# Designing a minibinder against a DUF11 domain-containing protein

The site on this DUF11 domain-containing protein from Erythrobacteraceae mixes nonpolar side chains with polar groups along strands and loops. A binder must cover the greasy surface while giving each polar group it buries a replacement for water.

Target sequence: MFDHKFVIASMFAASVAFSTPSFAQTTVELQGDVKVVRIVEEAGKRVETYAEPTQVVPGDRLKFTTSYRNGTSELVENFVITNPLPKAVLLTDAGDFEVSVDGGETFGPLESRTVSLPEGGSRPAMLADVEQVRWTIASIAPGASGQVTYFASVR

Starting 90-residue binder: MKSIYLKVSDKKIIVIEYLINKKNLYQDVLIYIINKDEETISFLADNFAPFESQEDVEKFKKMSLEEKVEYLKEKSKELKKYDFEILGEE

Computed backbone of the complex, before any changes:
């Protein structure tokens, strides 16, 4: 972090020396996280718990979370988060997000997506066809945080 | 999306998957390990957004594979834990 002060034009230090130390800061900080979902029984109830995904096998359910934070003093509007799904997983749940099934060329609700067939024509897209998910966050106040989530299973 | 494969051993492969496109400045990089002998996957908790500006993204796109891996290793606590051979990118 602090080393950014020496930076953007580091090999041409003369340019940097006239300015105050500056940093090229994104307006929104992002952090990803992955947990494996476990169902345990406590007092006769099924309870979801979340564990570190250190040894997951096909069929295990994963929760992918992207946390965001507006560390600036300005309102951020219409912030887009696009997450690729790892090749090792399949999307398992619909959600409040748009999807892409065509390599990121188009995004929309799953029910509006189609997959091209090799011979021509198309079929309706299914969860297993989803390659990327996208959220648009309408506004993020200064200092505000939030998170977005999708669920997938190991292939 | 791009996938980088790193060989830790004959039985253990690190996979780094990342998305670069023109419109998306803030991206997750996903790192997981395929454990061939156990037939399991380990997802690393160090999923991260390694780019702070569009300039960083443009520089990264121009890097060689070796440079990309070194850049990502510098940004990831989990990758620093491993010695590996770069197998390739697809």
């Amino acid at each position: 972090m602090f080393d950014h002060k020496f930076v953007i034009a580091s090999m041409f230090a003369a340019s940097v020396a006239f300015s105050t130390p500056s940093f090229a800061q994104t307006t929104v900080e992002l952090q990803g996280d992955v947990k494996v979902v476990r169902i345990v029984e406590e007092a006769g109830k099924r309870v979801e718990t979340y564990a570190e995904p250190t040894q997951v096998v096909p069929g295990d359910r994963l929760k992918f979370t992207t946390s965001y934070r507006n560390g600036t003093s300005e309102l951020v509007e219409n912030f887009v988060i696009t997450n690729p799904l790892p090749k090792a997983v399949l999307l398992t749940d619909a959600g409040d997000f748009e999807v892409s099934v065509d390599g990121g060329e188009t995004f929309g609700p799953l029910e509006s997506r189609t997959v091209s067939l090799p011979e021509g024509g198309s079929r309706p897209a299914m969860l297993a066809d989803v390659e990327q998910v996208r959220w648009t966050i309408a506004s993020i106040a200064p200092g505000a945080s939030g998170q977005v989530t999708y669920f997938a299973s190991v292939r | 999306m791009k996938s980088i494969y790193l060989k830790v051993s004959d039985k253990k492969i690190i996979v780094i998957e990342y998305l670069i496109n023109k419109k998306n400045l803030y991206q997750d990089v996903l790192i997981y390990i395929i454990n061939k002998d156990e037939e399991t996957i380990s997802f690393l908790a160090d999923n991260f957004a390694p780019f702070e500006s569009q300039e960083d993204v443009e520089k990264f796109k121009k890097m060689s594979l070796e440079e990309k891996v070194e850049y990502l290793k510098e940004k990831s606590k989990e990758l620093k834990k491993y010695d590996f051979e770069i197998l390739g990118e697809e």

All structures and outcomes here are computed; none has been measured. Each step mutates the reference, the best design so far. Mutations always belong to the binder, and target residues are labelled as such.

## Step 1: F43Q

What does F43Q do to the strength of the complex?

Prediction: It weakens it greatly. F43, on the binder's fourth strand, nestles among target V34, P53, V56, L62, F64, P86 and V89, and forms a backbone hydrogen bond with target P53. Glutamine yields no reliable binding pose, plausibly because its polar amide suits this greasy pocket poorly.

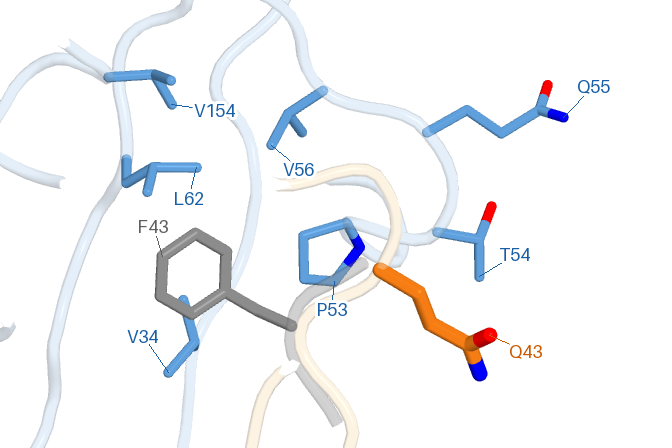
F43Q overlaid on the reference pose near target V34, P53, V56 and L62, with the old side chain gray, the new one orange and target residues blue. Throughout, dashed lines are the polar contacts of just the one model drawn; the text counts only contacts that most of the models share.

## Step 2: E39I + N47S

Does E39I + N47S favour or disfavour binding?

Prediction: It disfavours binding. Serine at fourth-strand position 47 still touches target G32 but loses the backbone hydrogen bond to it. Position 39 only grazes the target either way. The lost bond may matter, though neither mutation is isolated.

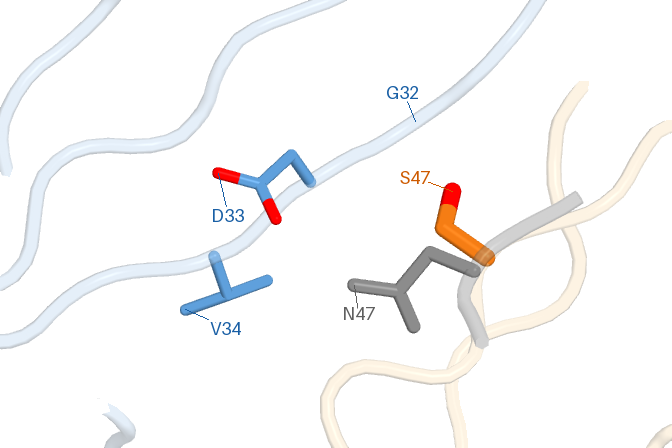
N47S beside target G32, D33 and V34.

## Step 3: E17I + L30R + E38K

Would E17I + L30R + E38K bind less well than the reference?

Prediction: Yes, less well. On the second strand, I17 trades a hydrogen bond to the target K87 backbone for packing on target P84 and P86. On the third, R30 leaves target P86 to hydrogen-bond with target T66 and N83. Loop position 38 stays peripheral. The binder shifts and its S3 loses a bond to target K87, so the new contacts apparently fail to repay the old.

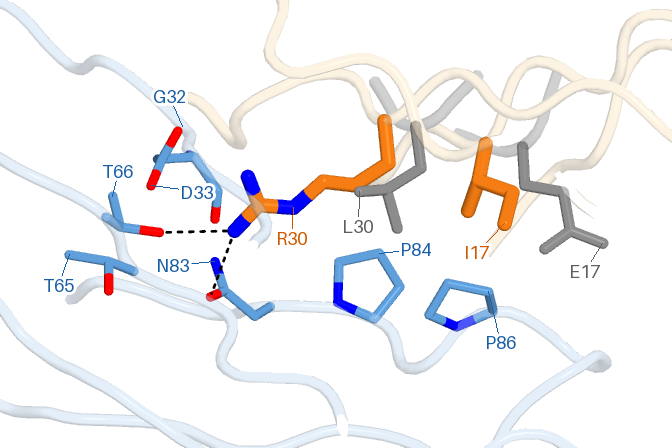
L30R and E17I near target T66, N83, P84 and P86.

## Step 4: F43L

Does F43L damage the interface?

Prediction: Yes, binding likely suffers severely. As with glutamine, no dependable pose emerges. Leucine is nonpolar but smaller than phenylalanine, suggesting that the pocket needs the ring's size and shape as well as its greasiness.

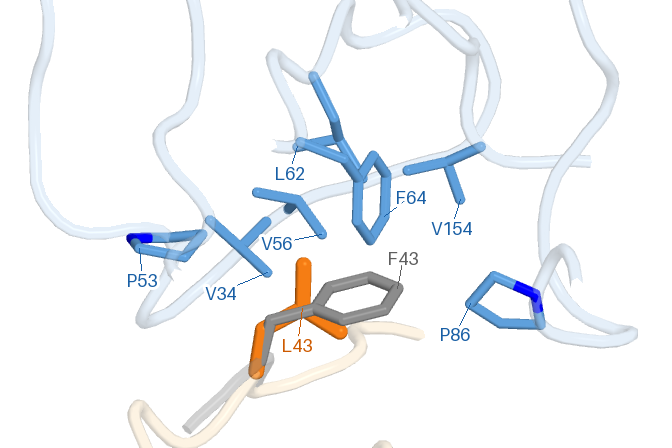
F43L overlaid on the reference pose near target V34, V56, L62 and F64.

## Step 5: T40I + A49S

Does T40I + A49S gain or lose affinity?

Prediction: It loses affinity. Position 40 moves from target Q55 to target V56, A88 and V154, while 49 makes no lasting contact. As the binder shifts, I41 loses its packing on target V56 and S42 its bond to the target T54 backbone. Disturbing the fourth strand may cost more than the new packing returns.

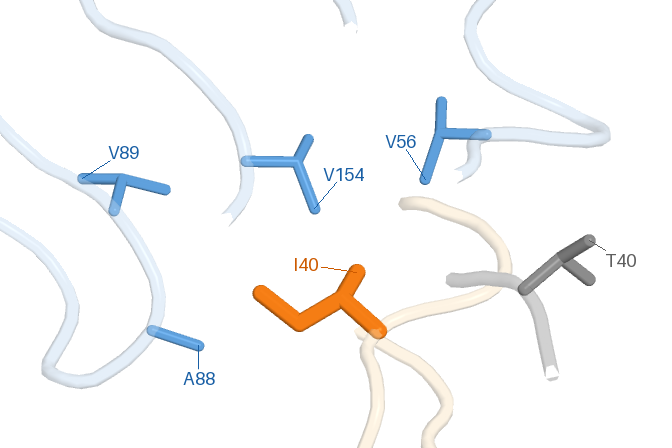
T40I near target V56, A88 and V154, with the old binder overlaid on the new pose.

## Step 6: S3G + L30F

What does S3G + L30F do to the complex's strength?

Prediction: Nothing notable. Glycine removes the first strand's hydrogen bond to target K87, while F30 reaches target F64 and P84 as well as P86 in a shifted pose. The effects may cancel, or both may be small. The reference stands.

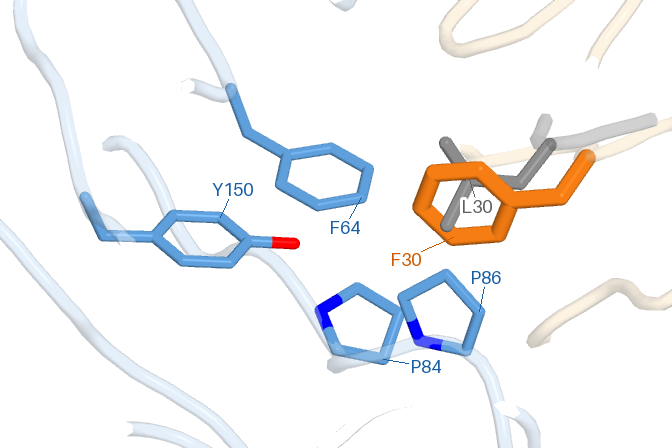
L30F near target F64, P84 and P86.

## Step 7: A49M + S53T

Does A49M + S53T favour or disfavour binding?

Prediction: It does neither, and the reference stands. The pose shifts, but position 49 still has no steady partner, and loop position 53 loses only a glancing touch on target A24.

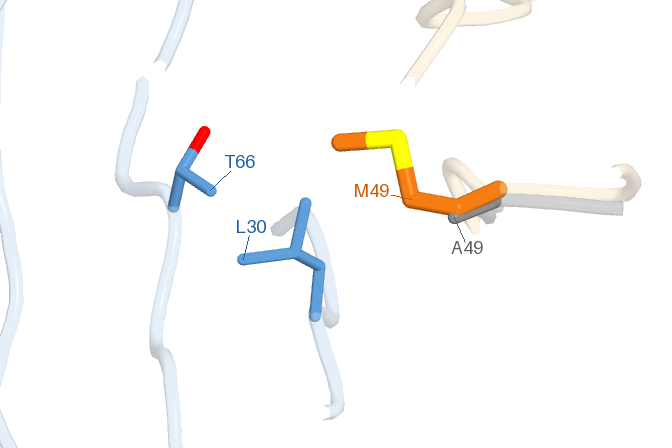
A49M with target L30 and T66.

## Step 8: S3N + E38A

Would S3N + E38A bind less well than the reference?

Prediction: Yes, less well. The binder shifts, N3 merely brushes target K87 where serine hydrogen-bonded, and A38 loses a faint contact with target Q55. That bond also disappears in step 6 without a net penalty, so its loss is an uncertain explanation.

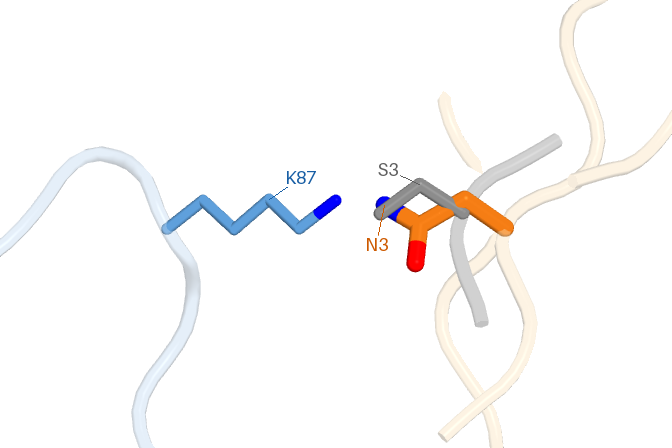
S3N beside target K87.

## Step 9: L30N

Does L30N damage the interface?

Prediction: No, it likely benefits binding. Asparagine keeps leucine's contact with target P86 and adds a hydrogen bond to the target P84 backbone. Proline has no backbone NH, so its carbonyl is the natural partner for the amide. This bond probably explains the gain, although the pose also shifts. L30N joins the reference.

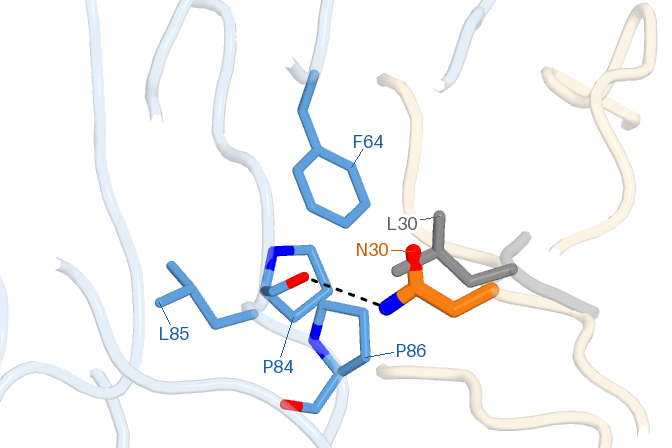
L30N near target P84, L85 and P86.

## Step 10: D28N + D46F

Does D28N + D46F gain or lose affinity?

Prediction: It gains affinity. Both aspartates only skim the target. After a shift in pose, third-strand N28 rests on target P84, and fourth-strand F46 spreads across target G32, D33, V34, F64, N83 and Y150. Neutral side chains are probably easier to bury here than carboxylates. Both mutations are kept, and share the credit.

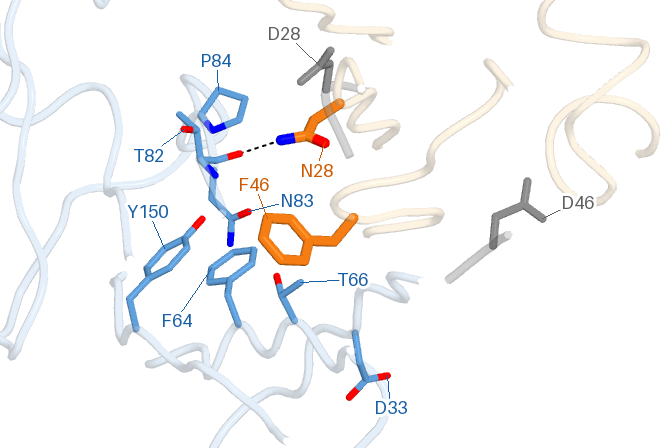
D46F and D28N near target D33, F64, P84 and Y150, with the old binder overlaid on the new pose.

## Step 11: Y26H + E39F

What does Y26H + E39F do to the complex's strength?

Prediction: It weakens it greatly. Third-strand H26 gains a contact with target L30, and F39 hardly reaches target V56, V57 and P58. These contacts do not explain so large a loss.

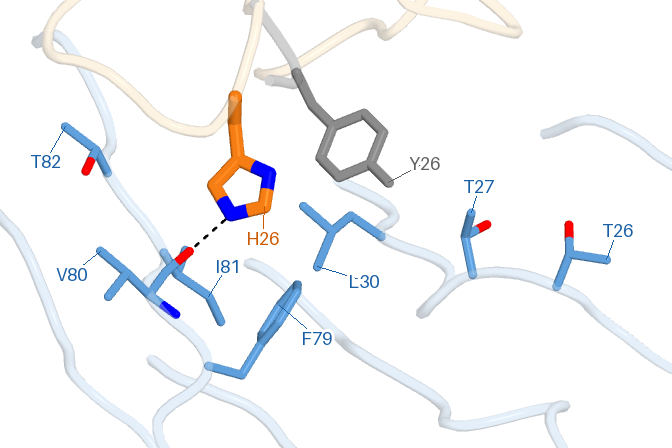
Y26H near target T26, L30 and F79.

## Step 12: S3D + L19R + F46I

Does S3D + L19R + F46I favour or disfavour binding?

Prediction: It disfavours binding. D3 forms a salt bridge with target K87, but second-strand R19 abandons target P84 and Q132 for a hydrogen bond to the target G103 backbone. I46 keeps only target V34 and F64. Lost packing may outweigh the new polar contacts.

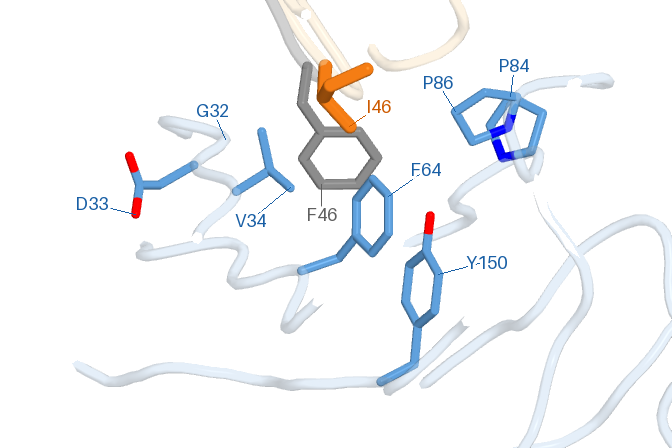
F46I near target V34, F64 and Y150.

## Step 13: N47G + A49I + V57I

Would N47G + A49I + V57I bind less well than the reference?

Prediction: No, it would bind far better. N47, by now hydrogen-bonded to target T66 and N83, becomes a glycine that just brushes target H4. Neither I49 nor I57, in the first helix, contacts the target steadily. The binder resettles: its loop residue N24 meets target F79 and bonds to the target V80 backbone, and its Y32 packs on target P86. This repositioning may explain the gain, but no single mutation can claim it. All three enter the reference.

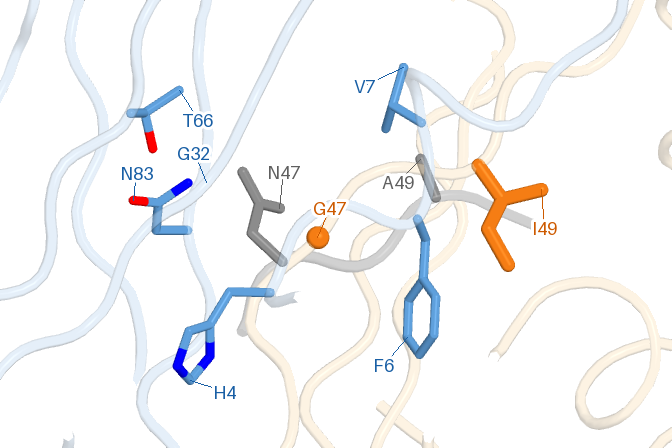
N47G and A49I with target H4, G32, T66 and N83.

## Step 14: Y26S + Y32R

Does Y26S + Y32R damage the interface?

Prediction: No, binding likely holds. On the third strand, S26 lets go of target L30, and R32 keeps target A88 but loses P86. The shifted binder even loses the N30 bond to target P84. The contacts leave this tolerance unexplained, and the reference stands.

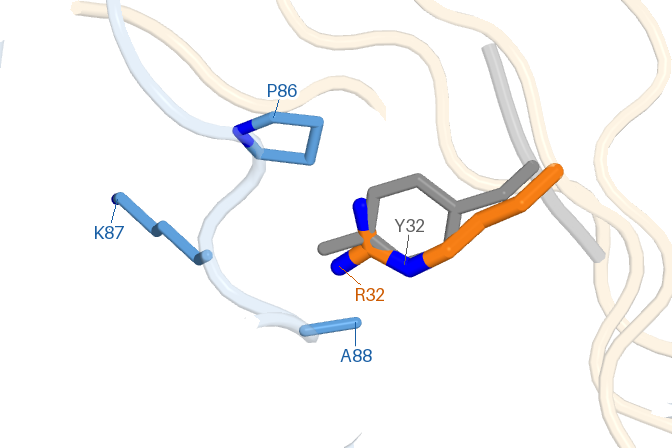
Y32R near target P86, K87 and A88.

## Step 15: F46N + G47I + F48P

Does F46N + G47I + F48P gain or lose affinity?

Prediction: Neither; affinity is roughly conserved. N46 retains only target G32, I47 has no steady partner, and P48 keeps target L30 and Q31 but loses G32 and T66. New hydrogen bonds from binder Y26 to the target T82 backbone and binder N28 to target N83 may compensate. The reference stands.

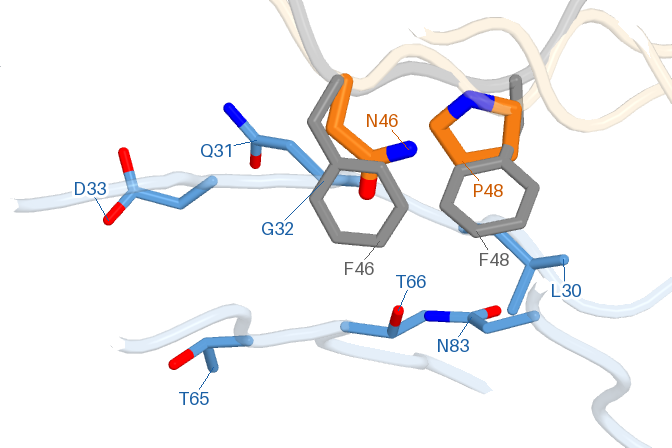
F46N and F48P near target L30, Q31, G32 and T66.

## Step 16: L44F + P50L

What does L44F + P50L do to the complex's strength?

Prediction: It weakens it. These fourth-strand positions go from no steady contact to light touches, F44 on target H4 and L50 on target V28. That does not account for the loss, which might lie in the binder's own conformation.

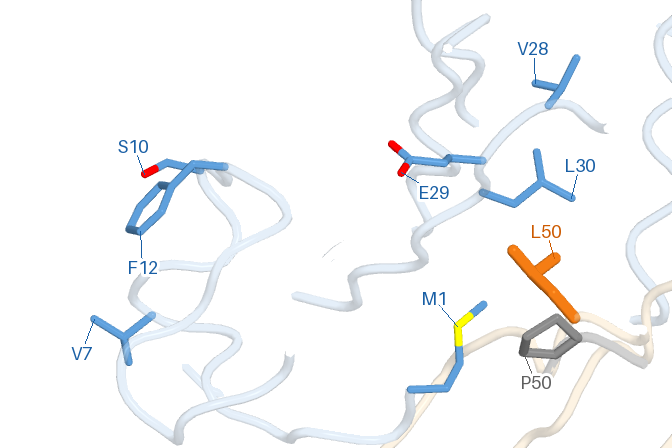
P50L near target V28, E29 and L30.

## Step 17: E38S

Does E38S favour or disfavour binding?

Prediction: It does neither, and the reference stands. E38 now hydrogen-bonds to target Q55, and serine drops that bond. Water may readily replace such a loop contact.

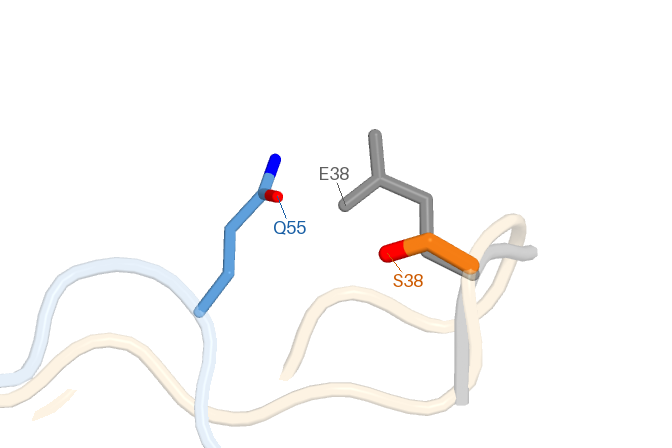
E38S beside target Q55.

## What this target wants

The best design comes from step 13. It carries D28N + L30N + D46F + N47G + A49I + V57I, has a confidently modelled interface and is predicted to bind far better than the start.

Final sequence: MKSIYLKVSDKKIIVIEYLINKKNLYQNVNIYIINKDEETISFLAFGFIPFESQEDIEKFKKMSLEEKVEYLKEKSKELKKYDFEILGEE

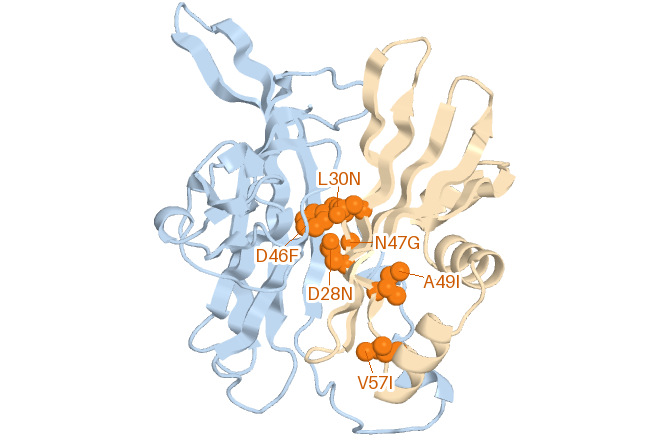
The final complex, with the target pale blue, the binder pale orange and side chains that differ from the start as orange spheres.

Above all, the predictions favour phenylalanine at binder position 43, in the pocket lined by target P53, V56, L62, P86 and V89. Beside it, the backbones of binder I41 and F43 pair with target V56 and P53.

Around target P84 and P86, they favour a compact hydrogen-bond donor at binder position 30, with neutral N28 and nonpolar L19 nearby. Binder F46 and F48 cover the strand around target G32, although both rings can go when other contacts appear. Glycine at 47 with isoleucines at 49 and 57 is favoured as a set, while the hydrogen bond from binder E38 looks dispensable.

The predictions argue against a smaller or polar side chain at 43 and, less firmly, against greasy ones at 39 or 40 and arginine at 19 or 30, all of which appear only in combinations. An added contact is best judged by what the rest of the interface gives up for it.